# Editing a nanobody against a family 2 glycosyltransferase

The target is a glycosyltransferase family 2 protein from Coriobacteriia.

Target sequence: MTVDIEKSLVSIVMPLYNAEPFLAETINSIIAQTYKNWELIIVDDCSTDSSLTTARRHAKRDSRIRVYSNAHNMGAAKSRNAGLKCVKGDYLAFMDADDVWVPEKLEHQLAYMKSFGLGMCFTSYETIESDGSHRNYVHVPKSITYDGFLKNTITCSHTIAFDLSMVSIKMLVCPDYGNDFDFPEDMVVWLQVLKNGIAAGGLDEVLAKNRKHRGSRSSNKLHAVARTWNAYRKIERINPFYATYCLFWQLTHAVLKRI

Starting nanobody, numbered sequentially along the chain: EVKLVESGGGLVQPGGSLRLSCAASGGIFDILSMGWYRQTPGKQRDLVADIIGSGSSDYGDSVKGRFTISRDNTKNTVYLQMNSLKPEDTAVYYCAREEAVLTGDLIYERRYWGQGTQVTVSS

Here is the predicted structure of the unmutated complex.
Amino acid sequence: MTVDIEKSLVSIVMPLYNAEPFLAETINSIIAQTYKNWELIIVDDCSTDSSLTTARRHAKRDSRIRVYSNAHNMGAAKSRNAGLKCVKGDYLAFMDADDVWVPEKLEHQLAYMKSFGLGMCFTSYETIESDGSHRNYVHVPKSITYDGFLKNTITCSHTIAFDLSMVSIKMLVCPDYGNDFDFPEDMVVWLQVLKNGIAAGGLDEVLAKNRKHRGSRSSNKLHAVARTWNAYRKIERINPFYATYCLFWQLTHAVLKRI
Amino acid sequence: EVKLVESGGGLVQPGGSLRLSCAASGGIFDILSMGWYRQTPGKQRDLVADIIGSGSSDYGDSVKGRFTISRDNTKNTVYLQMNSLKPEDTAVYYCAREEAVLTGDLIYERRYWGQGTQVTVSS
Repeated sequence: MTVDIEKSLVSIVMPLYNAEPFLAETINSIIAQTYKNWELIIVDDCSTDSSLTTARRHAKRDSRIRVYSNAHNMGAAKSRNAGLKCVKGDYLAFMDADDVWVPEKLEHQLAYMKSFGLGMCFTSYETIESDGSHRNYVHVPKSITYDGFLKNTITCSHTIAFDLSMVSIKMLVCPDYGNDFDFPEDMVVWLQVLKNGIAAGGLDEVLAKNRKHRGSRSSNKLHAVARTWNAYRKIERINPFYATYCLFWQLTHAVLKRI
Repeated sequence: EVKLVESGGGLVQPGGSLRLSCAASGGIFDILSMGWYRQTPGKQRDLVADIIGSGSSDYGDSVKGRFTISRDNTKNTVYLQMNSLKPEDTAVYYCAREEAVLTGDLIYERRYWGQGTQVTVSS
């Protein structure tokens, strides 16, 4: 049905750290959205390159863009948490400073969420190399549940959107376990929403591009497995047999997504 | 309380020059930048020129090479020298000041605006 685009504000929270080569492209993809009623909340995490200067230049040119910075380097998850405190919108999207949205991303995703009563929605996306060249497509399932997500994680935070009339900001806060163990922050937050019974789904339309970098956390497979195990065992408290089963399927799906 | 007072606007012929000034008073600590924006009816305010504490400046594309921003720290005043003026430069020009504000563990920009000064370039 008809999307009430003009009245719904979308808050876009974007952590920023040393992303100067990509940041202008990322921000321009947000400015180019056909859905115009958005705010962009950038939280700079003590960048040492020209990232902060670039972000501030864009904010001077577009009043929908607001820039904050952390007093100390705190990491992406804590930067997202800080940005959540500044949200004014009816919908929330997360964005990474090195990724790209297709112009129709917000318009199509919000219409889909309203049509199906979704409080949480991912879209399909393309993965691209650092230089922007095509790598592969990742298609999201239409049905997304807590148990399904344990076995097939959609890790691309820049496709996600939330209806804040159904999902409270509190559900979106990444927990802080200090330095006790490492865990996949995005996955844990998505599981946090899903276990509260929020209607969730996937829009199988390629609306975003996820940039892959050499040496990123996603490129170290042994580290990623250990982090996922911590999420299952230490946060979700899943018994070790089911956690192993879930991890097996996570690895299987990860291989299939690359093909 | 930050106050910004603009002066120097007026009517000028195409090709002419004007010099805008903006005197700032009040909270002058933690200044990130001072600058000029302009607005025509029905449109949002557009960046004209900006100068940060290090003296580095930035300009909107349509004024680059024609306008020069400068700062006199002893008078807490920023200037905009506008040369080779065109009819499309006609607008209300606003002085802006941006300060860093610490709130808990976040630093954000607070922007203060002047009242605006009309610049009109006759056709």

All structures and binding effects described here are computed, and none has been measured.

## 1. E109D

The edit E109D, in the binder's CDR3, gives a large predicted gain and makes this the working design. Both Glu109 and Asp109 lie against Arg56, in a target helix, and form a salt bridge with it. Aspartate is one methylene shorter and may hold that charge pair with less flexibility, though the contacts alone do not explain the gain.

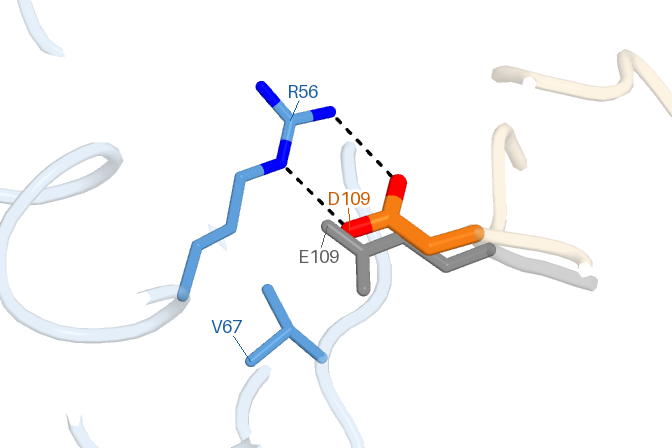
E109D beside target Arg56 and Val67, with the old side chain gray, the new one orange and target residues blue. Throughout, dashed lines are the polar contacts of just the one model drawn; the discussion ignores those that don't recur across predictions.

## 2. Y59N

With Y59N in CDR2, the modelled interaction gets much weaker. Asn59 keeps the backbone hydrogen bond that Tyr59 makes to target Arg61, but the binder's Asp58 stops resting against target Arg57. The aromatic ring may help shape this stretch of the nanobody.

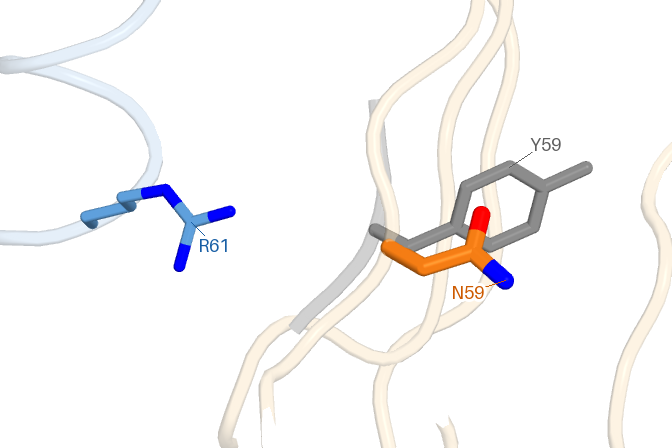
Y59N with target Arg61.

## 3. E98F

The CDR3 edit E98F comes out behind in the prediction. Phe98 still touches target Lys60 but cannot replace the salt bridge made by Glu98. Elsewhere, binder Tyr37 gains a hydrogen bond to the Lys60 backbone, binder Asp109 engages target Val67, and binder Asp58 loses its packing against target Arg57. The lost charge pair probably outweighs the additions.

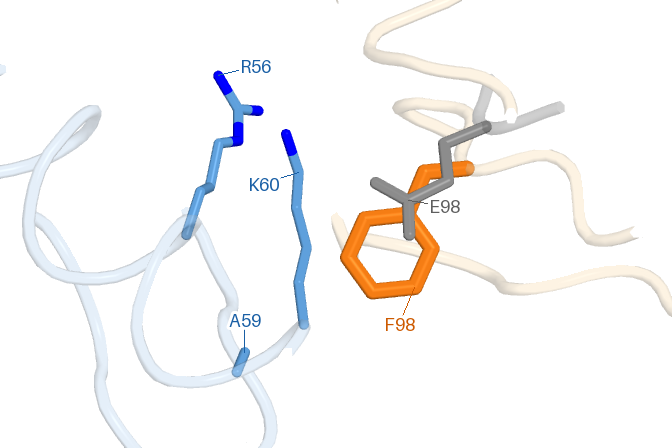
E98F near target Arg56, Ala59 and Lys60.

## 4. L106V

L106V, also in CDR3, underperforms badly in silico. Leu106 nestles against target Tyr68 and Ala82, whereas the valine design cannot be placed reliably on the target. Valine is hydrophobic too, but may be too short to reach both residues.

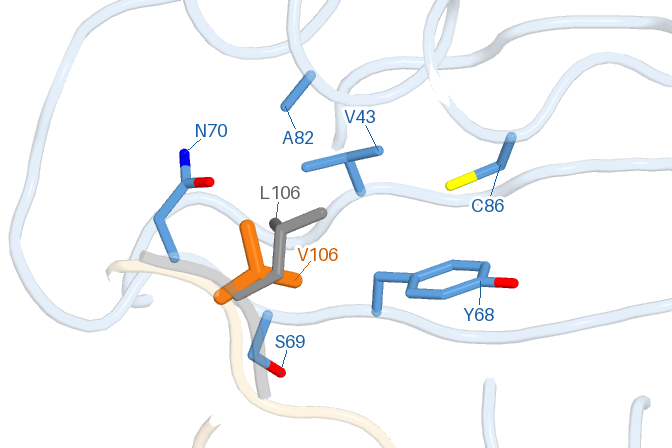
L106V among target residues including Val43, Tyr68 and Ala82.

## 5. S33T

In CDR1, S33T brings a large predicted loss. Ser33 hydrogen-bonds to target Lys60, and with threonine no dependable binding arrangement emerges. The hydroxyl is retained, so the added methyl group may crowd the site or turn the hydroxyl away.

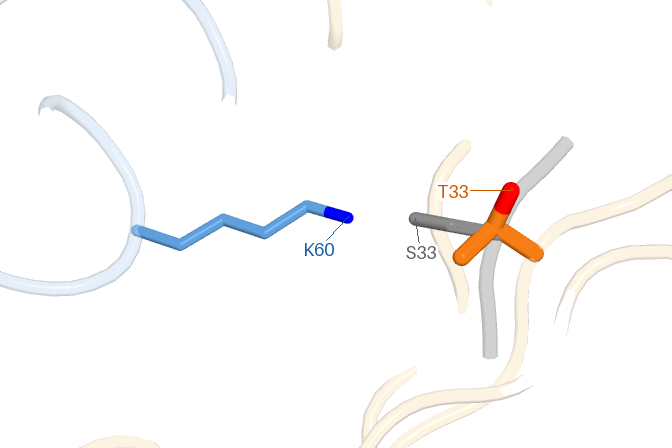
S33T beside target Lys60.

## 6. T103L

T103L in CDR3 is predicted to destabilize the complex. Neither threonine nor leucine makes lasting contact with the target here. Binder Asp58 again loses its packing against target Arg57, but the contacts offer no clear explanation.

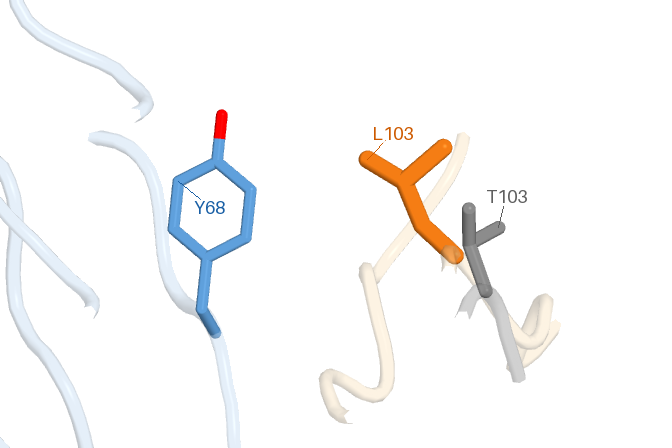
T103L shown with target Tyr68.

## 7. I107R

The CDR3 edit I107R comes out far behind in the prediction. Ile107 lies against Ser69, in a target strand, and their backbones are hydrogen-bonded. The arginine design has no trustworthy placement, suggesting that a long, charged side chain suits this pairing less well than strand-favoring, hydrophobic isoleucine.

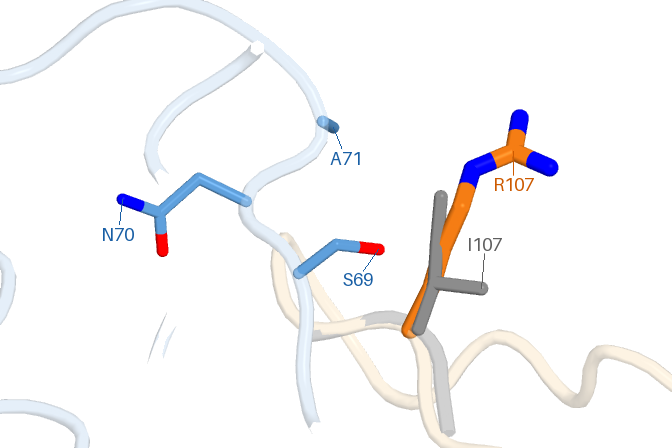
I107R alongside target Ser69, Asn70 and Ala71.

## 8. L106N

L106N underperforms the working design in silico. The nanobody sits differently on the target, and Asn106 finds no steady partner to replace leucine's contacts with target Tyr68 and Ala82. A polar amide is probably a poor match for that nonpolar patch.

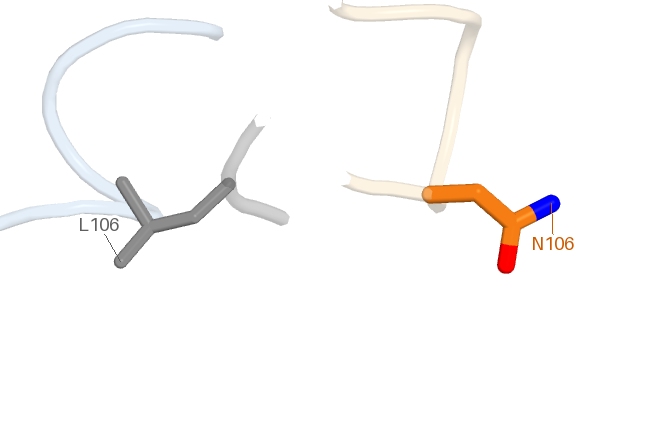
L106N, with the earlier binder superimposed on the variant's pose.

## 9. D109R

D109R makes the modelled interaction far weaker. Asp109 forms a salt bridge with target Arg56, while the arginine design yields no reliable complex. Reversing the charge would bring positive groups together, so repulsion is a likely cause.

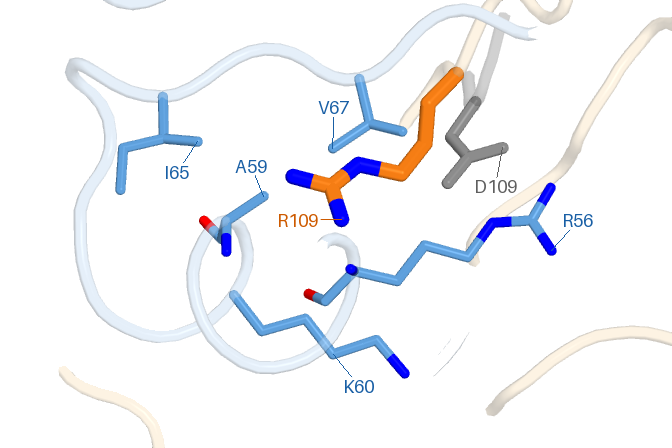
D109R overlaid on the earlier pose, near target residues including Arg56, Lys60 and Val67.

## 10. L106F and I107T

Together, L106F and I107T produce a large predicted loss. In the working design, Leu106 touches target Tyr68 and Ala82, and Ile107 pairs with target Ser69. After the edits, the nanobody's position is uncertain. A rigid ring may fit poorly, or threonine may offer too little hydrophobic surface, but this design cannot separate the effects.

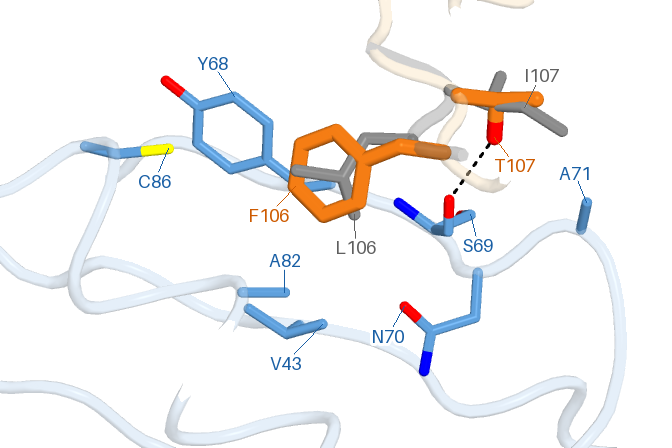
L106F and I107T among target residues including Tyr68, Ser69 and Ala82.

## 11. L106W

L106W is predicted to destabilize the complex severely. Leucine's fit against target Tyr68 and Ala82 gives way to a model with no convincing placement. Tryptophan is probably too bulky, and taken with valine and asparagine, it suggests that shape matters here as well as hydrophobicity.

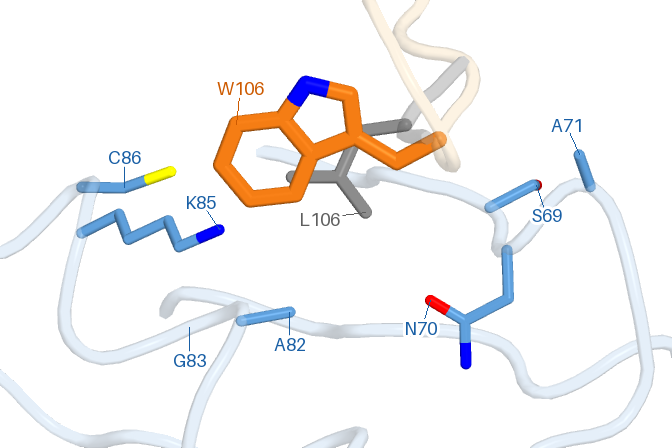
L106W near target residues including Ala71, Ala82 and Cys86.

## 12. Y108E

Y108E in CDR3 outperforms the working design in silico and is carried forward alongside E109D. Glu108 rests against target Tyr68, as Tyr108 does, so this contact does not require a ring on the binder.

Nearby, binder Ile107 now touches target Ala71, and binder Asp109 gains packing and a backbone hydrogen bond with target Val67. Binder Ser33 loses its hydrogen bond to target Lys60, and binder Asp58 its packing against target Arg57. Closer pairing of CDR3 with the target strand may more than repay those losses.

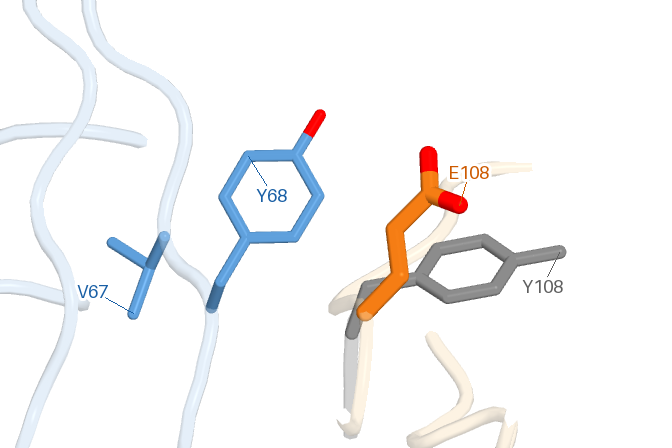
Y108E beside target Val67 and Tyr68.

## 13. D109P

A large predicted loss follows from D109P. Asp109 forms a salt bridge with target Arg56 and a backbone hydrogen bond with target Val67, whereas Pro109 only grazes Val67. Proline has neither a charge nor a backbone NH, which plausibly explains this. Contacts also shift elsewhere: binder Ser56 gains a hydrogen bond to target Arg57, for example, while binder Asp58 loses its salt bridge to that residue.

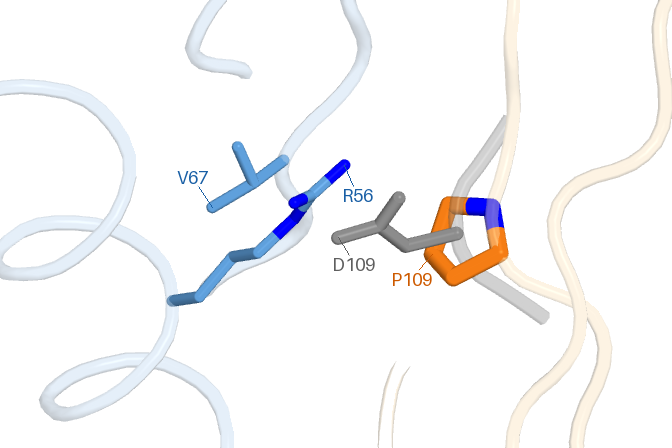
D109P with target Arg56 and Val67.

## 14. I52T and S57T

The CDR2 edits I52T and S57T come out ahead in the prediction, and both join the working design. Binder residue 52 only brushes target Lys60 before and after, and residue 57 has no lasting target contact in either form. Over in CDR3, Arg111 gains a hydrogen bond to the backbone of target Ala59. The benefit may be indirect and cannot be assigned to either edit alone.

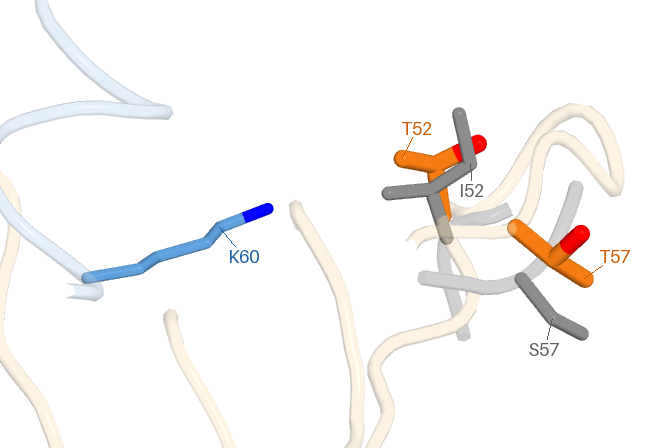
I52T and S57T shown with target Lys60.

## 15. D58W and R111W

With D58W in CDR2 and R111W in CDR3, the modelled interaction gets much weaker. Trp58 leans on target Arg61 in place of aspartate's salt bridges to target Arg57 and Arg61. Trp111 lies against target Lys60 in place of arginine's hydrogen bond to target Ala59. Binder Tyr37 gains a hydrogen bond to the Lys60 backbone. Trading polar bonds for aromatic packing appears costly, though each edit's share is unknown.

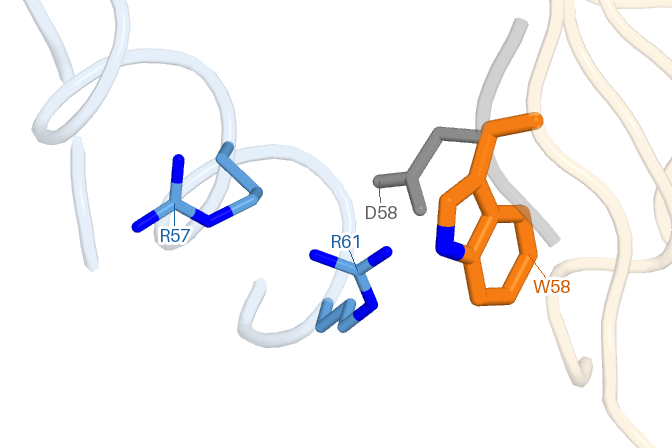
D58W beside target Arg57 and Arg61.

## 16. D109G

D109G underperforms by a wide margin in silico. Gly109 loses the salt bridge to target Arg56 and the backbone hydrogen bond to target Val67, which it now hardly reaches. Binder Arg111 also lets go of target Ala59. Besides removing the charge, glycine may leave the loop too flexible to pair well.

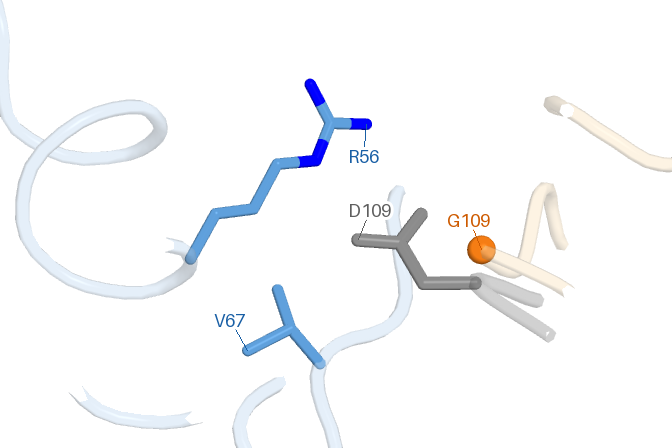
D109G near target Arg56 and Val67.

## 17. I107D

I107D is predicted to destabilize the complex greatly. Ile107 provides packing and backbone pairing with target Ser69, while the aspartate design has no well-defined bound position. Either charge now fares poorly here, which points to a preference for a nonpolar side chain.

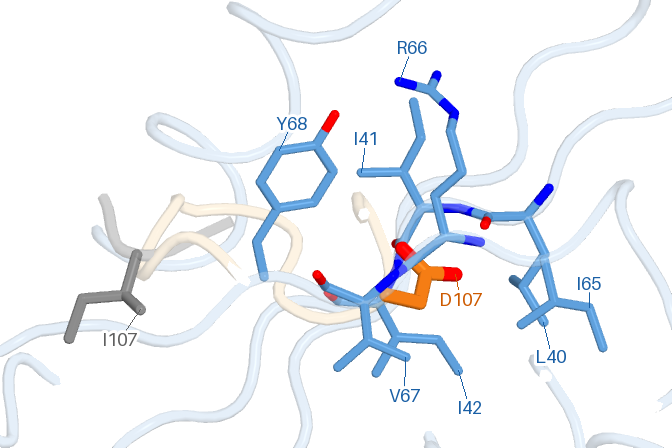
I107D overlaid on the earlier pose, with target residues including Arg66, Val67 and Tyr68.

## The final design and what the target favors

The best design carries I52T, S57T, Y108E and E109D. It comes out far ahead of the starting nanobody in the prediction, with a confidently modelled interface.

Final sequence: EVKLVESGGGLVQPGGSLRLSCAASGGIFDILSMGWYRQTPGKQRDLVADITGSGSTDYGDSVKGRFTISRDNTKNTVYLQMNSLKPEDTAVYYCAREEAVLTGDLIEDRRYWGQGTQVTVSS

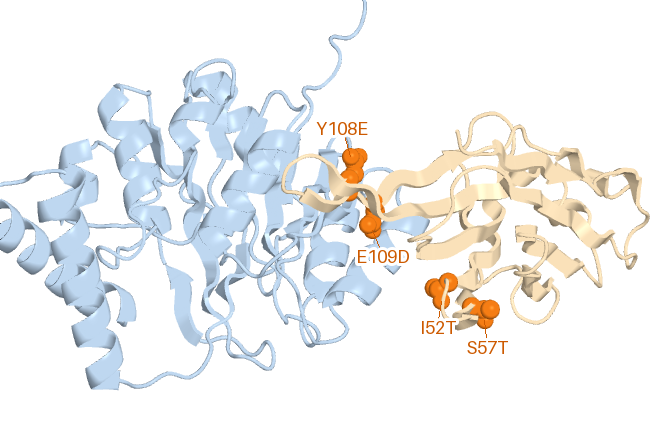
The final complex, with the target pale blue, the binder pale orange and side chains that differ from the start as orange spheres.

The predictions favor acidic side chains facing the target's positively charged helix. Binder Asp50 pairs with target Lys60, Asp58 with target Arg57 and Arg61, and Asp109 with target Arg56. Aspartate is the best residue tried at 109, and glutamate is preferred to phenylalanine at 98. Around these, binder Leu32 and Leu47 rest against target Arg56 and Arg61 respectively, while binder Tyr59 and Arg111 add hydrogen bonds.

Along the target strand from Val67 to Ser69, the predictions favor a CDR3 that pairs backbone to backbone through positions 107 and 109. That segment does best with a medium-sized hydrophobic leucine at 106, a nonpolar, branched isoleucine at 107, and glutamate in preference to tyrosine at 108.

The models argue against resizing the binder's Leu106 or making it polar, placing a charge at 107, or putting arginine, proline or glycine at 109. They also disfavor trading salt bridges for aromatic bulk, replacing Tyr59 with asparagine or Thr103 with leucine, and even adding a methyl group to Ser33.